The surface this nanobody covers on its target, a DUF3221 domain-containing protein from Halobacillus, is made of short helices, strands and loops, including the C-terminal tail. It mixes hydrophobic side chains and exposed backbone with several charged residues.

The target's sequence: MKRALFFFLMILIFTACHPGQGEGGLLSKKQVLTIKPDADYIEMKDGAVYTHGVDWIEEKDYTKGERVGIVEEGMANHLPVGAELYTTKEPSGVLIAEYSGDTKRYLVAMGE

The starting nanobody: QVQLVESGGGLVQAGGSLRLSCAASGSISRLAGFGWYRQAPGKQRDFLAVIPIGLPPEYADSVKGRFTISRDNAKNTAYLQMNSLKVEDTAVYYCAAQKYTINPFDYWGQGTQVTVSS

This is the structural model for those sequences.
């Protein structure tokens, strides 16, 4: 895996030590839905949650990186099963989802 | 509530530098992100830079290599170092912050004027 993906894994480890505290750690699906009940999300197998609709990730270009997963039943609430999930080549907290030629950008949910 | 106060704006000649500061205050825990935007007269507010907690900073292509965002988490303060300024950089510069990376920016400063003369 690329260094950007390794960087994300290190962040995930930190969040696993402080579930629910929100001190810059990863937010759980429960926390995300408490903050934004209509969130468009992906929950990855390691527990990291990503959301669509963050304005600043839509305002720059990203280069599609390596595929890191495929949406399975229960992983997402808006993406269909079978959607492909990619990192970016640039260091970021972003996943690029692809389905039927369309793309959507998801940002890792972080906060207090 | 969180209040954001920008400082460091002013008049500068083209090719010069300025450093903007954004101090966050109020009853808050550590913010998940800081961003900088600008708005020139008659134009929409443009994204410039963001520094999310625990992640690398990201920049608009128009300012890459000239502008650098940073943050001091102990002071709840963000900075924008602006080098090689151009007349086209003339605008009101706004600091923004978010409590979580799942929403648009929640808090906005009043703005600070940057004027770049030729």
């Amino acid at each position: 895996m690329k260094r950007a993906l390794f960087f994300f894994l290190m962040i995930l480890i930190f969040t696993a030590c402080h579930p629910g505290q929100g001190e810059g750690g990863l937010l759980s699906k429960k926390q995300v839905l408490t903050i934004k009940p209509d969130a468009d999300y992906i929950e990855m197998k390691d527990g990291a949650v990503y959301t669509h609709g963050v304005d600043w990730i839509e305002e720059k270009d990203y280069t599609k990186g390596e595929r890191v997963g495929i949406v399975e039943e229960g992983m997402a609430n808006h993406l269909p099963v079978g959607a492909e999930l990619y990192t970016t080549k640039e260091p970021s907290g972003v996943l690029i989802a692809e389905y039927s030629g369309d793309t959507k950008r998801y940002l890792v949910a972080m906060g207090e | 509530q969180v209040q954001l106060v920008e400082s460091g704006g002013g008049l500068v000649q083209a090719g010069g530098s300025l450093r903007l500061s954004c101090a966050a205050s109020g009853s808050i825990s550590r913010l998940a992100g800081f961003g900088w935007y600008r708005q020139a007269p008659g134009k929409q507010r443009d994204f410039l830079a963001v520094i999310p907690i625990g992640l690398p900073p990201e920049y608009a292509d128009s300012v890459k290599g000239r502008f650098t965002i940073s943050r001091d988490n102990a002071k709840n303060t963000a900075y924008l170092q602006m080098n090689s300024l151009k007349v086209e950089d003339t605008a009101v510069y706004y600091c923004a912050a978010q409590k979580y990376t799942i929403n648009p920016f929640d808090y906005w400063g009043q703005g600070t004027q940057v004027t770049v003369s030729s």

Numbering runs sequentially along each chain and follows no antibody scheme. All structures here are computed, and every statement about binding comes from a prediction, not an experiment.

## Step 1: Leu55 and Glu58

What happens when CDR2 takes L55S/E58I? Predicted binding is reduced, and the starting design remains the running best. The binder's Glu58 makes a salt bridge with target Lys60 and a hydrogen bond with target Tyr62. Isoleucine can make neither, though it rests against target Trp56 and Lys60. Ser55 also loses the leucine's contact with target Gly93. Either loss could be responsible.

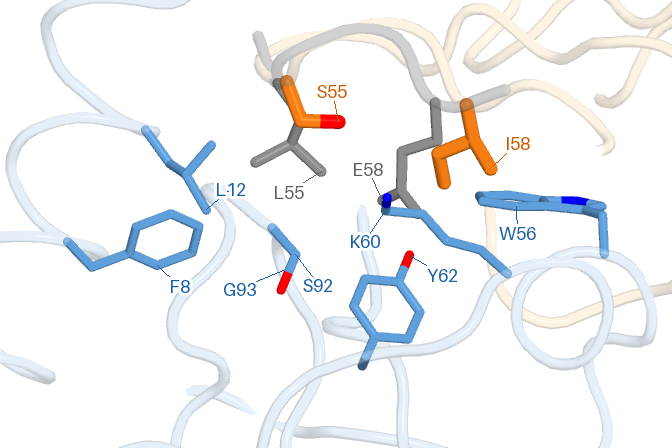
L55S/E58I near target Trp56, Lys60, Tyr62 and Gly93, with old side chains gray, new ones orange and target residues blue. Only one of the repeated predictions is pictured each time, with dashes for its possible hydrogen bonds; the description keeps to bonds found in a majority of the models.

## Step 2: Arg30

How does R30N fare in CDR1? Predicted binding is unchanged, and the mutation is not kept. Arginine hydrogen-bonds to the backbone of target Glu23, whereas the shorter asparagine only grazes target Glu112. That bond apparently contributes little.

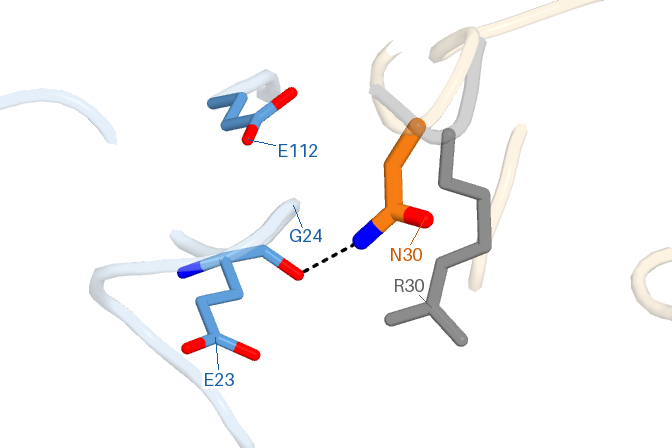
R30N beside target Glu23, Gly24 and Glu112.

## Step 3: CDR2 and CDR3 together

What about E58H/Y59N/K99I/Y100D? The variant underperforms badly in silico and is dropped. It cannot be placed reliably on the target, so only the old contacts offer clues. Binder Tyr59 and Lys99 make marginal contacts, but Glu58 supplies the salt bridge, and Tyr100 lies against target Leu27, Ile35 and Gly111. Aspartate should suit that hydrophobic patch poorly, although no single mutation can be blamed.

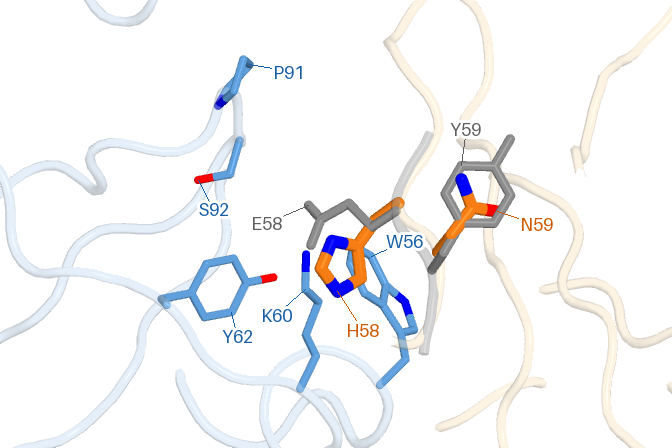
E58H and Y59N laid onto the earlier design's pose, near target Trp56, Lys60 and Tyr62.

## Step 4: All three loops

Where does R30Y/G54S/P56D/P104K lead? Predicted affinity is far lower, so the starting design stays. Again there is no dependable pose. In the running best, Pro56 meets target Pro91, Pro104 skims target Asp55, and Gly54 has no lasting contact. Replacing a glycine and two prolines might reshape the loops, but the contacts do not settle the cause.

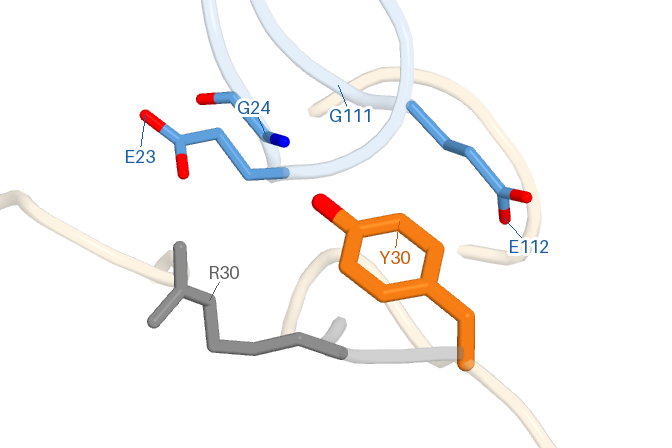
R30Y near target Glu23, Gly24, Gly111 and Glu112.

## Step 5: Pro104

What does P104N do alone in CDR3? The modelled interaction gets stronger, making this the running best. Proline has no hydrogen-bond donor and hardly reaches target Asp55. Asparagine sits against that residue and hydrogen-bonds to both its side chain and its backbone, which plausibly explains the gain.

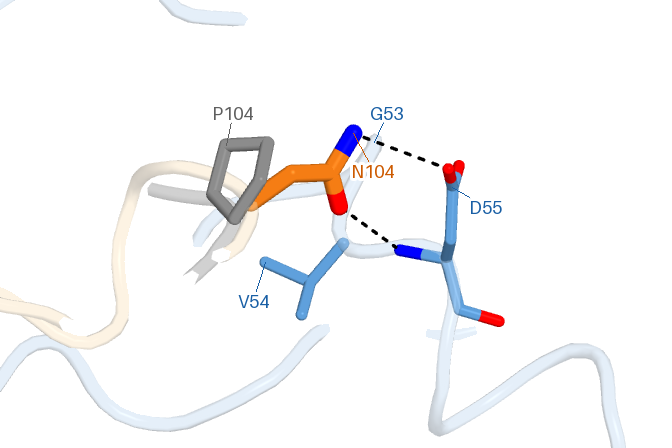
P104N beside target Gly53, Val54 and Asp55.

## Step 6: Gly33 and CDR3

How does G33A/K99F/I102V/N103G compare? It outperforms the running best in silico, and all four mutations carry forward. Binder Ala33 stays off the target, while Phe99 and Gly103 make only light contacts. Val102 keeps the isoleucine's contacts with target Ile35 and Ala109, and trades Val32 and Thr51 for Lys36.

Elsewhere, binder Tyr37 and Gln98 gain hydrogen bonds to target Glu59 and Trp56, respectively, while binder Glu58 and Thr101 lose some packing. The loops may sit more favorably, but the credit belongs to the set.

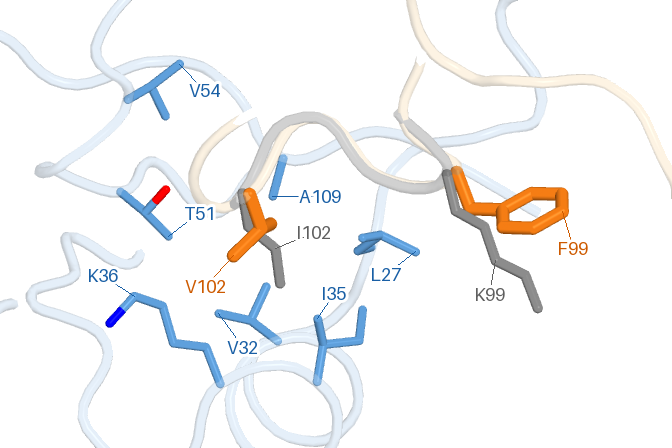
I102V and K99F, with target Val32, Ile35, Lys36, Thr51 and Ala109.

## Step 7: Ala32 and Pro52

What follows from A32H/P52I, in CDR1 and CDR2? Predicted affinity is higher, and this becomes the running best. Where alanine only brushes the target's tail, histidine settles against target Gly24, Met110 and Gly111. Ile52, like proline, meets target Trp56, and its branched hydrocarbon may fit the indole ring better.

Binder Tyr59 also gains a backbone hydrogen bond to target Lys60, while binder Tyr37 and Phe47 lose touch with target Glu59. This comparison cannot separate the two mutations.

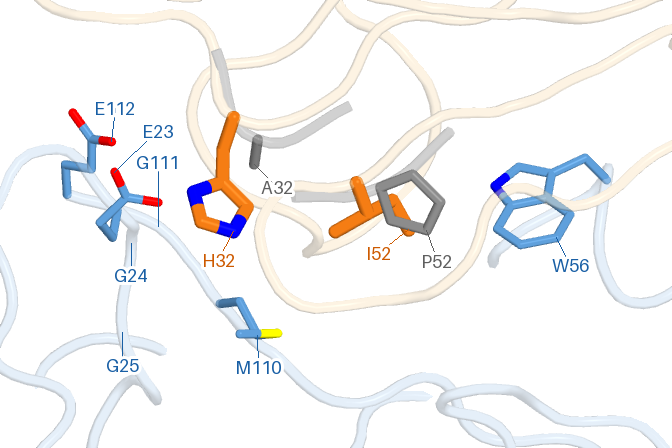
A32H/P52I among target Gly24, Trp56, Met110 and Gly111.

## Step 8: His32 and Ile53

What if the binder takes H32N/I53S? Predicted binding holds level, and neither mutation is retained. Asn32 still meets target Met110 and Gly111 but loses Gly24. Ser53 keeps only a trace of the isoleucine's contact with target Glu23. Neither larger side chain seems essential.

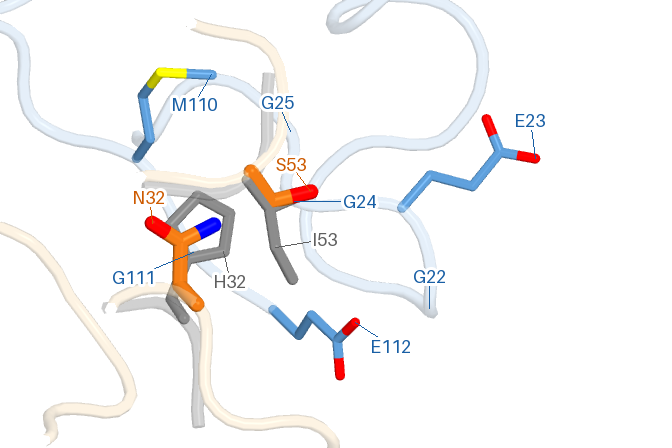
H32N/I53S near target Glu23, Gly24, Met110 and Gly111.

## Step 9: Ile53

And I53N by itself? The modelled interaction is about as strong as before, so Ile53 stays. Asparagine exchanges packing against target Glu23 for a hydrogen bond to target Glu112. A new hydrogen bond need not help, perhaps because both partners must give up bonds to water.

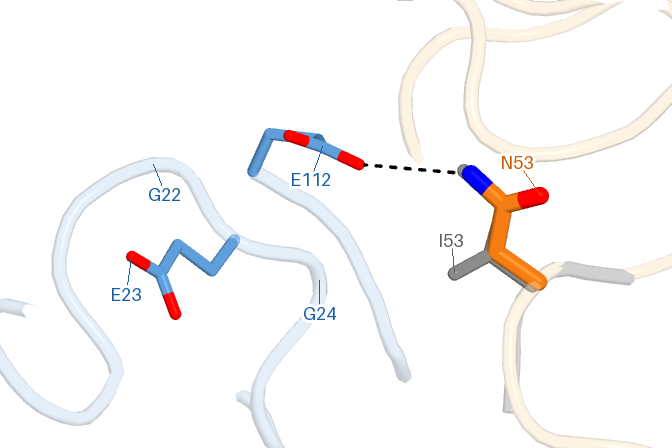
I53N with target Glu23 and Glu112.

## Step 10: Asn104

What is the effect of N104D? Predicted affinity is essentially the same, and Asn104 remains. Aspartate keeps the packing and the backbone hydrogen bond with target Asp55, but replaces the side-chain bond with two neighboring negative charges. Since this costs nothing evident, the shared contacts probably matter most.

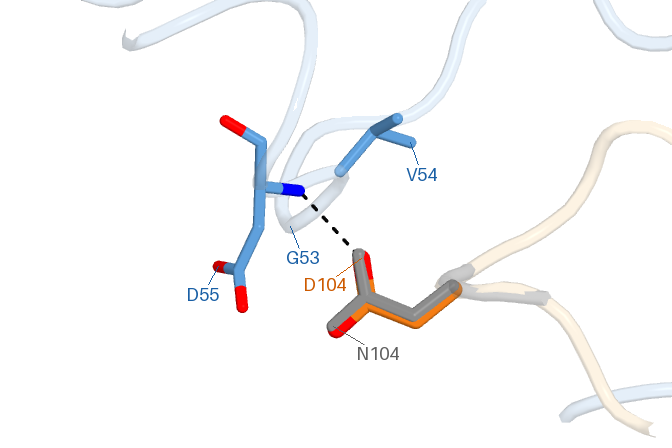
N104D beside target Gly53, Val54 and Asp55.

## Step 11: Thr101

How does the middle of CDR3 respond to T101F? Predicted binding is much weaker, and the mutation is discarded. Threonine's hydroxyl hydrogen-bonds to the backbone of target Val108 and Met110. Phenylalanine keeps the separate backbone-to-backbone bond with Met110 and reaches target Trp56 and Leu107, but has no hydroxyl.

Binder Tyr100 also loses target Leu27 and Gly111. The missing bonds and the ring's bulk likely outweigh the contacts gained here and elsewhere.

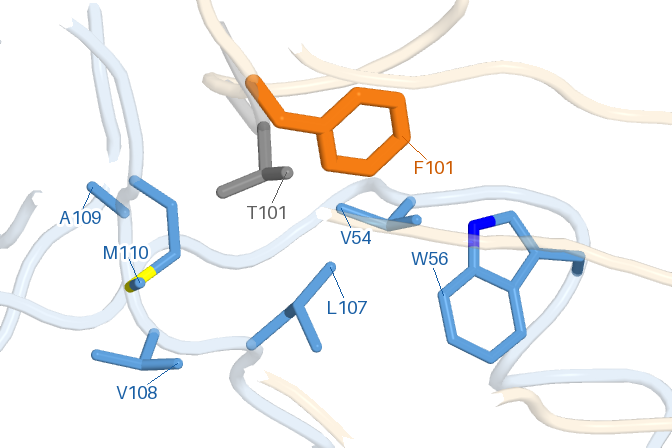
T101F against target Trp56, Leu107, Val108 and Met110.

## Step 12: Four positions across the loops

What comes of H32L/V50L/Y100I/F105K? The modelled interaction gets far weaker, and the running best stands. No trustworthy pose emerges. The mutations replace binder His32 and Tyr100 beside the target's tail, enlarge Val50 against target Trp56, and put a charge where Phe105 skims that same ring. Tyr100 is a suspect, as in step 3, but it never changes alone.

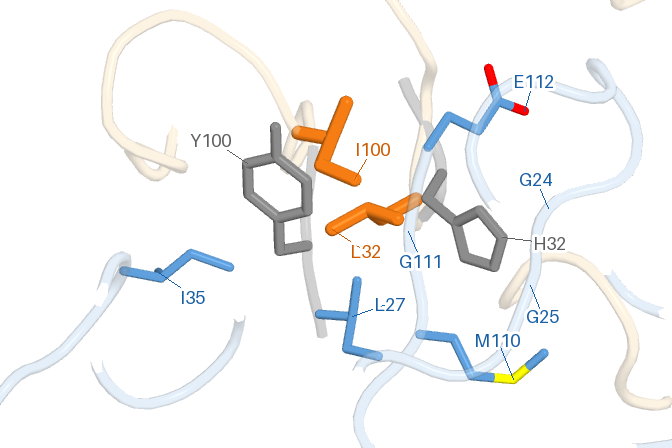
H32L and Y100I laid onto the earlier design's pose, near target Leu27, Ile35, Met110 and Gly111.

## Step 13: Ile53 again

What does the isomeric swap I53L bring? Predicted binding shows no real change, and isoleucine is kept. Leucine leaves target Glu23 and just brushes Met110, while binder Ile52 picks up target Leu107. Position 53 appears to accept both polar and hydrophobic side chains.

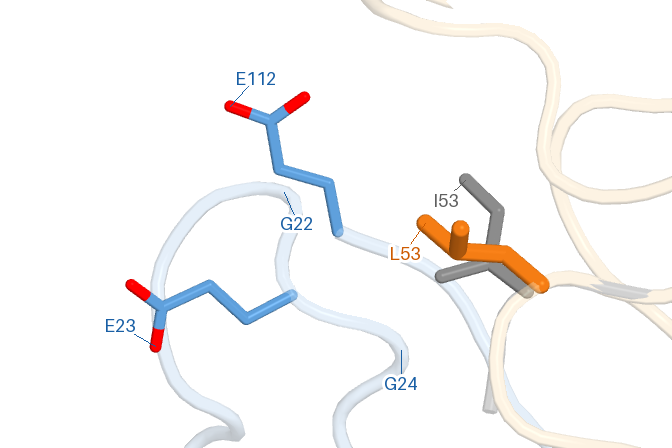
I53L near target Glu23, Gly24 and Glu112.

## Step 14: Two mutations each in CDR2 and CDR3

How does I53S/L55S/T101V/F105L do? Predicted affinity falls sharply, and the set is left behind. Valine matches threonine's shape and touches target Leu107 and Met110, but retains only the backbone-to-backbone hydrogen bond. Binder Ser55 and Leu105 make no lasting contact, and binder Pro56 and Glu58 lose packing against target Pro91 and Tyr62.

Ser53 is tolerated in step 8, so suspicion falls on the other three. The missing hydroxyl echoes step 11, though it is not isolated here.

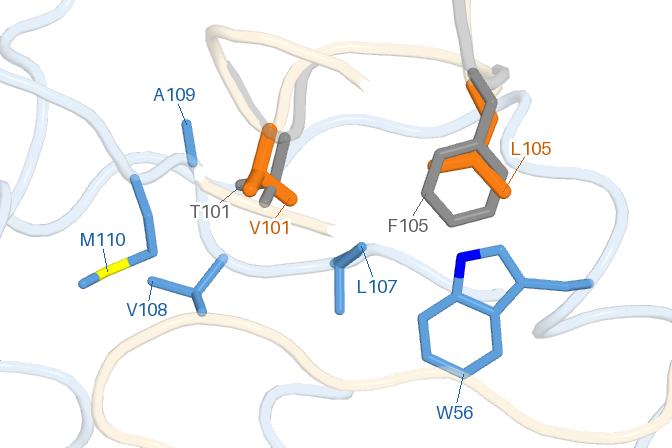
T101V and F105L with target Trp56, Leu107, Val108 and Met110.

## Step 15: Ile53 and Val102

What about I53S/V102I, which restores the original residue at 102? It performs on a par with the running best in silico and is not adopted. Ser53 gives up target Glu23. Ile102 adds target Leu27 and Ala109 to the valine's current partners, Val32, Ile35 and Lys36. Either branched side chain seems sufficient for this largely hydrophobic patch.

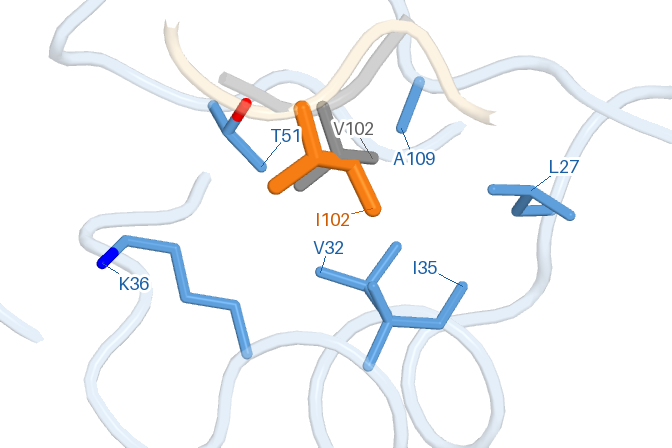
V102I among target Leu27, Val32, Ile35, Lys36 and Ala109.

## Step 16: His32

What happens when H32A reverses one mutation from step 7? Predicted binding is about the same, and His32 stays. Alanine loses target Gly24 and only grazes Met110 and Gly111. Binder Leu55 lets go of target Gly93 and Met110, while binder Ile52 gains Leu107 and Met110. With histidine dispensable, P52I is the likelier source of the gain in step 7.

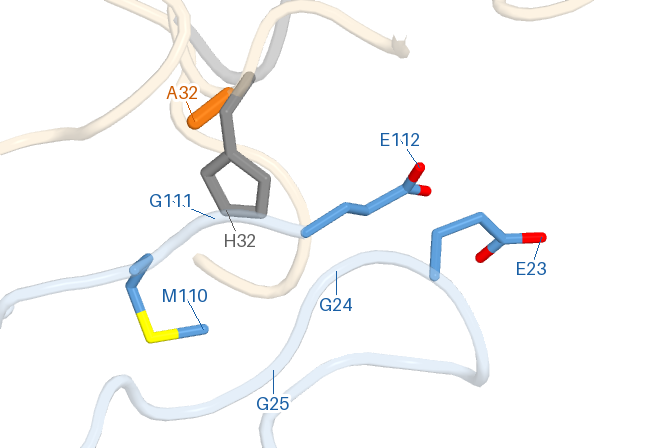
H32A near target Gly24, Met110 and Gly111.

## What the target asks of a binder

The best design overall comes from step 7 and carries A32H/G33A/P52I/K99F/I102V/N103G/P104N. Its predicted binding is far stronger than the starting design's, and its interface is modelled with confidence.

Its sequence: QVQLVESGGGLVQAGGSLRLSCAASGSISRLHAFGWYRQAPGKQRDFLAVIIIGLPPEYADSVKGRFTISRDNAKNTAYLQMNSLKVEDTAVYYCAAQFYTVGNFDYWGQGTQVTVSS

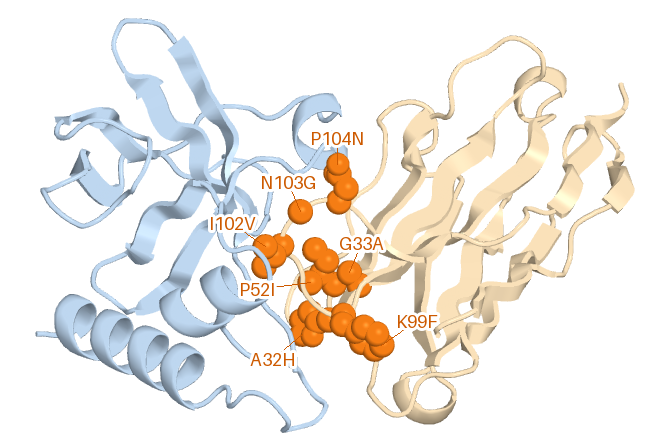
The final complex, with the target pale blue, the binder pale orange and side chains that differ from the start as orange spheres.

In CDR3, the predictions favor threonine at 101, whose hydroxyl reaches the backbone of target Val108 and Met110, and asparagine or aspartate at 104 against target Asp55. Valine or isoleucine suits position 102, facing the target helix that holds Val32 and Ile35.

Around target Trp56, they favor a hydrophobic surface of binder Phe47, Val50 and especially Ile52. Binder Tyr100 against target Leu27 and Ile35, Glu58 against target Lys60 and Tyr62, and Leu55 against target Gly93 look worth keeping, though each is replaced only alongside other mutations.

Binder positions 30, 32 and 53 leave some room for variation. The predictions argue against a bulky or purely hydrophobic residue at 101, and against replacing several of the central contacts at once.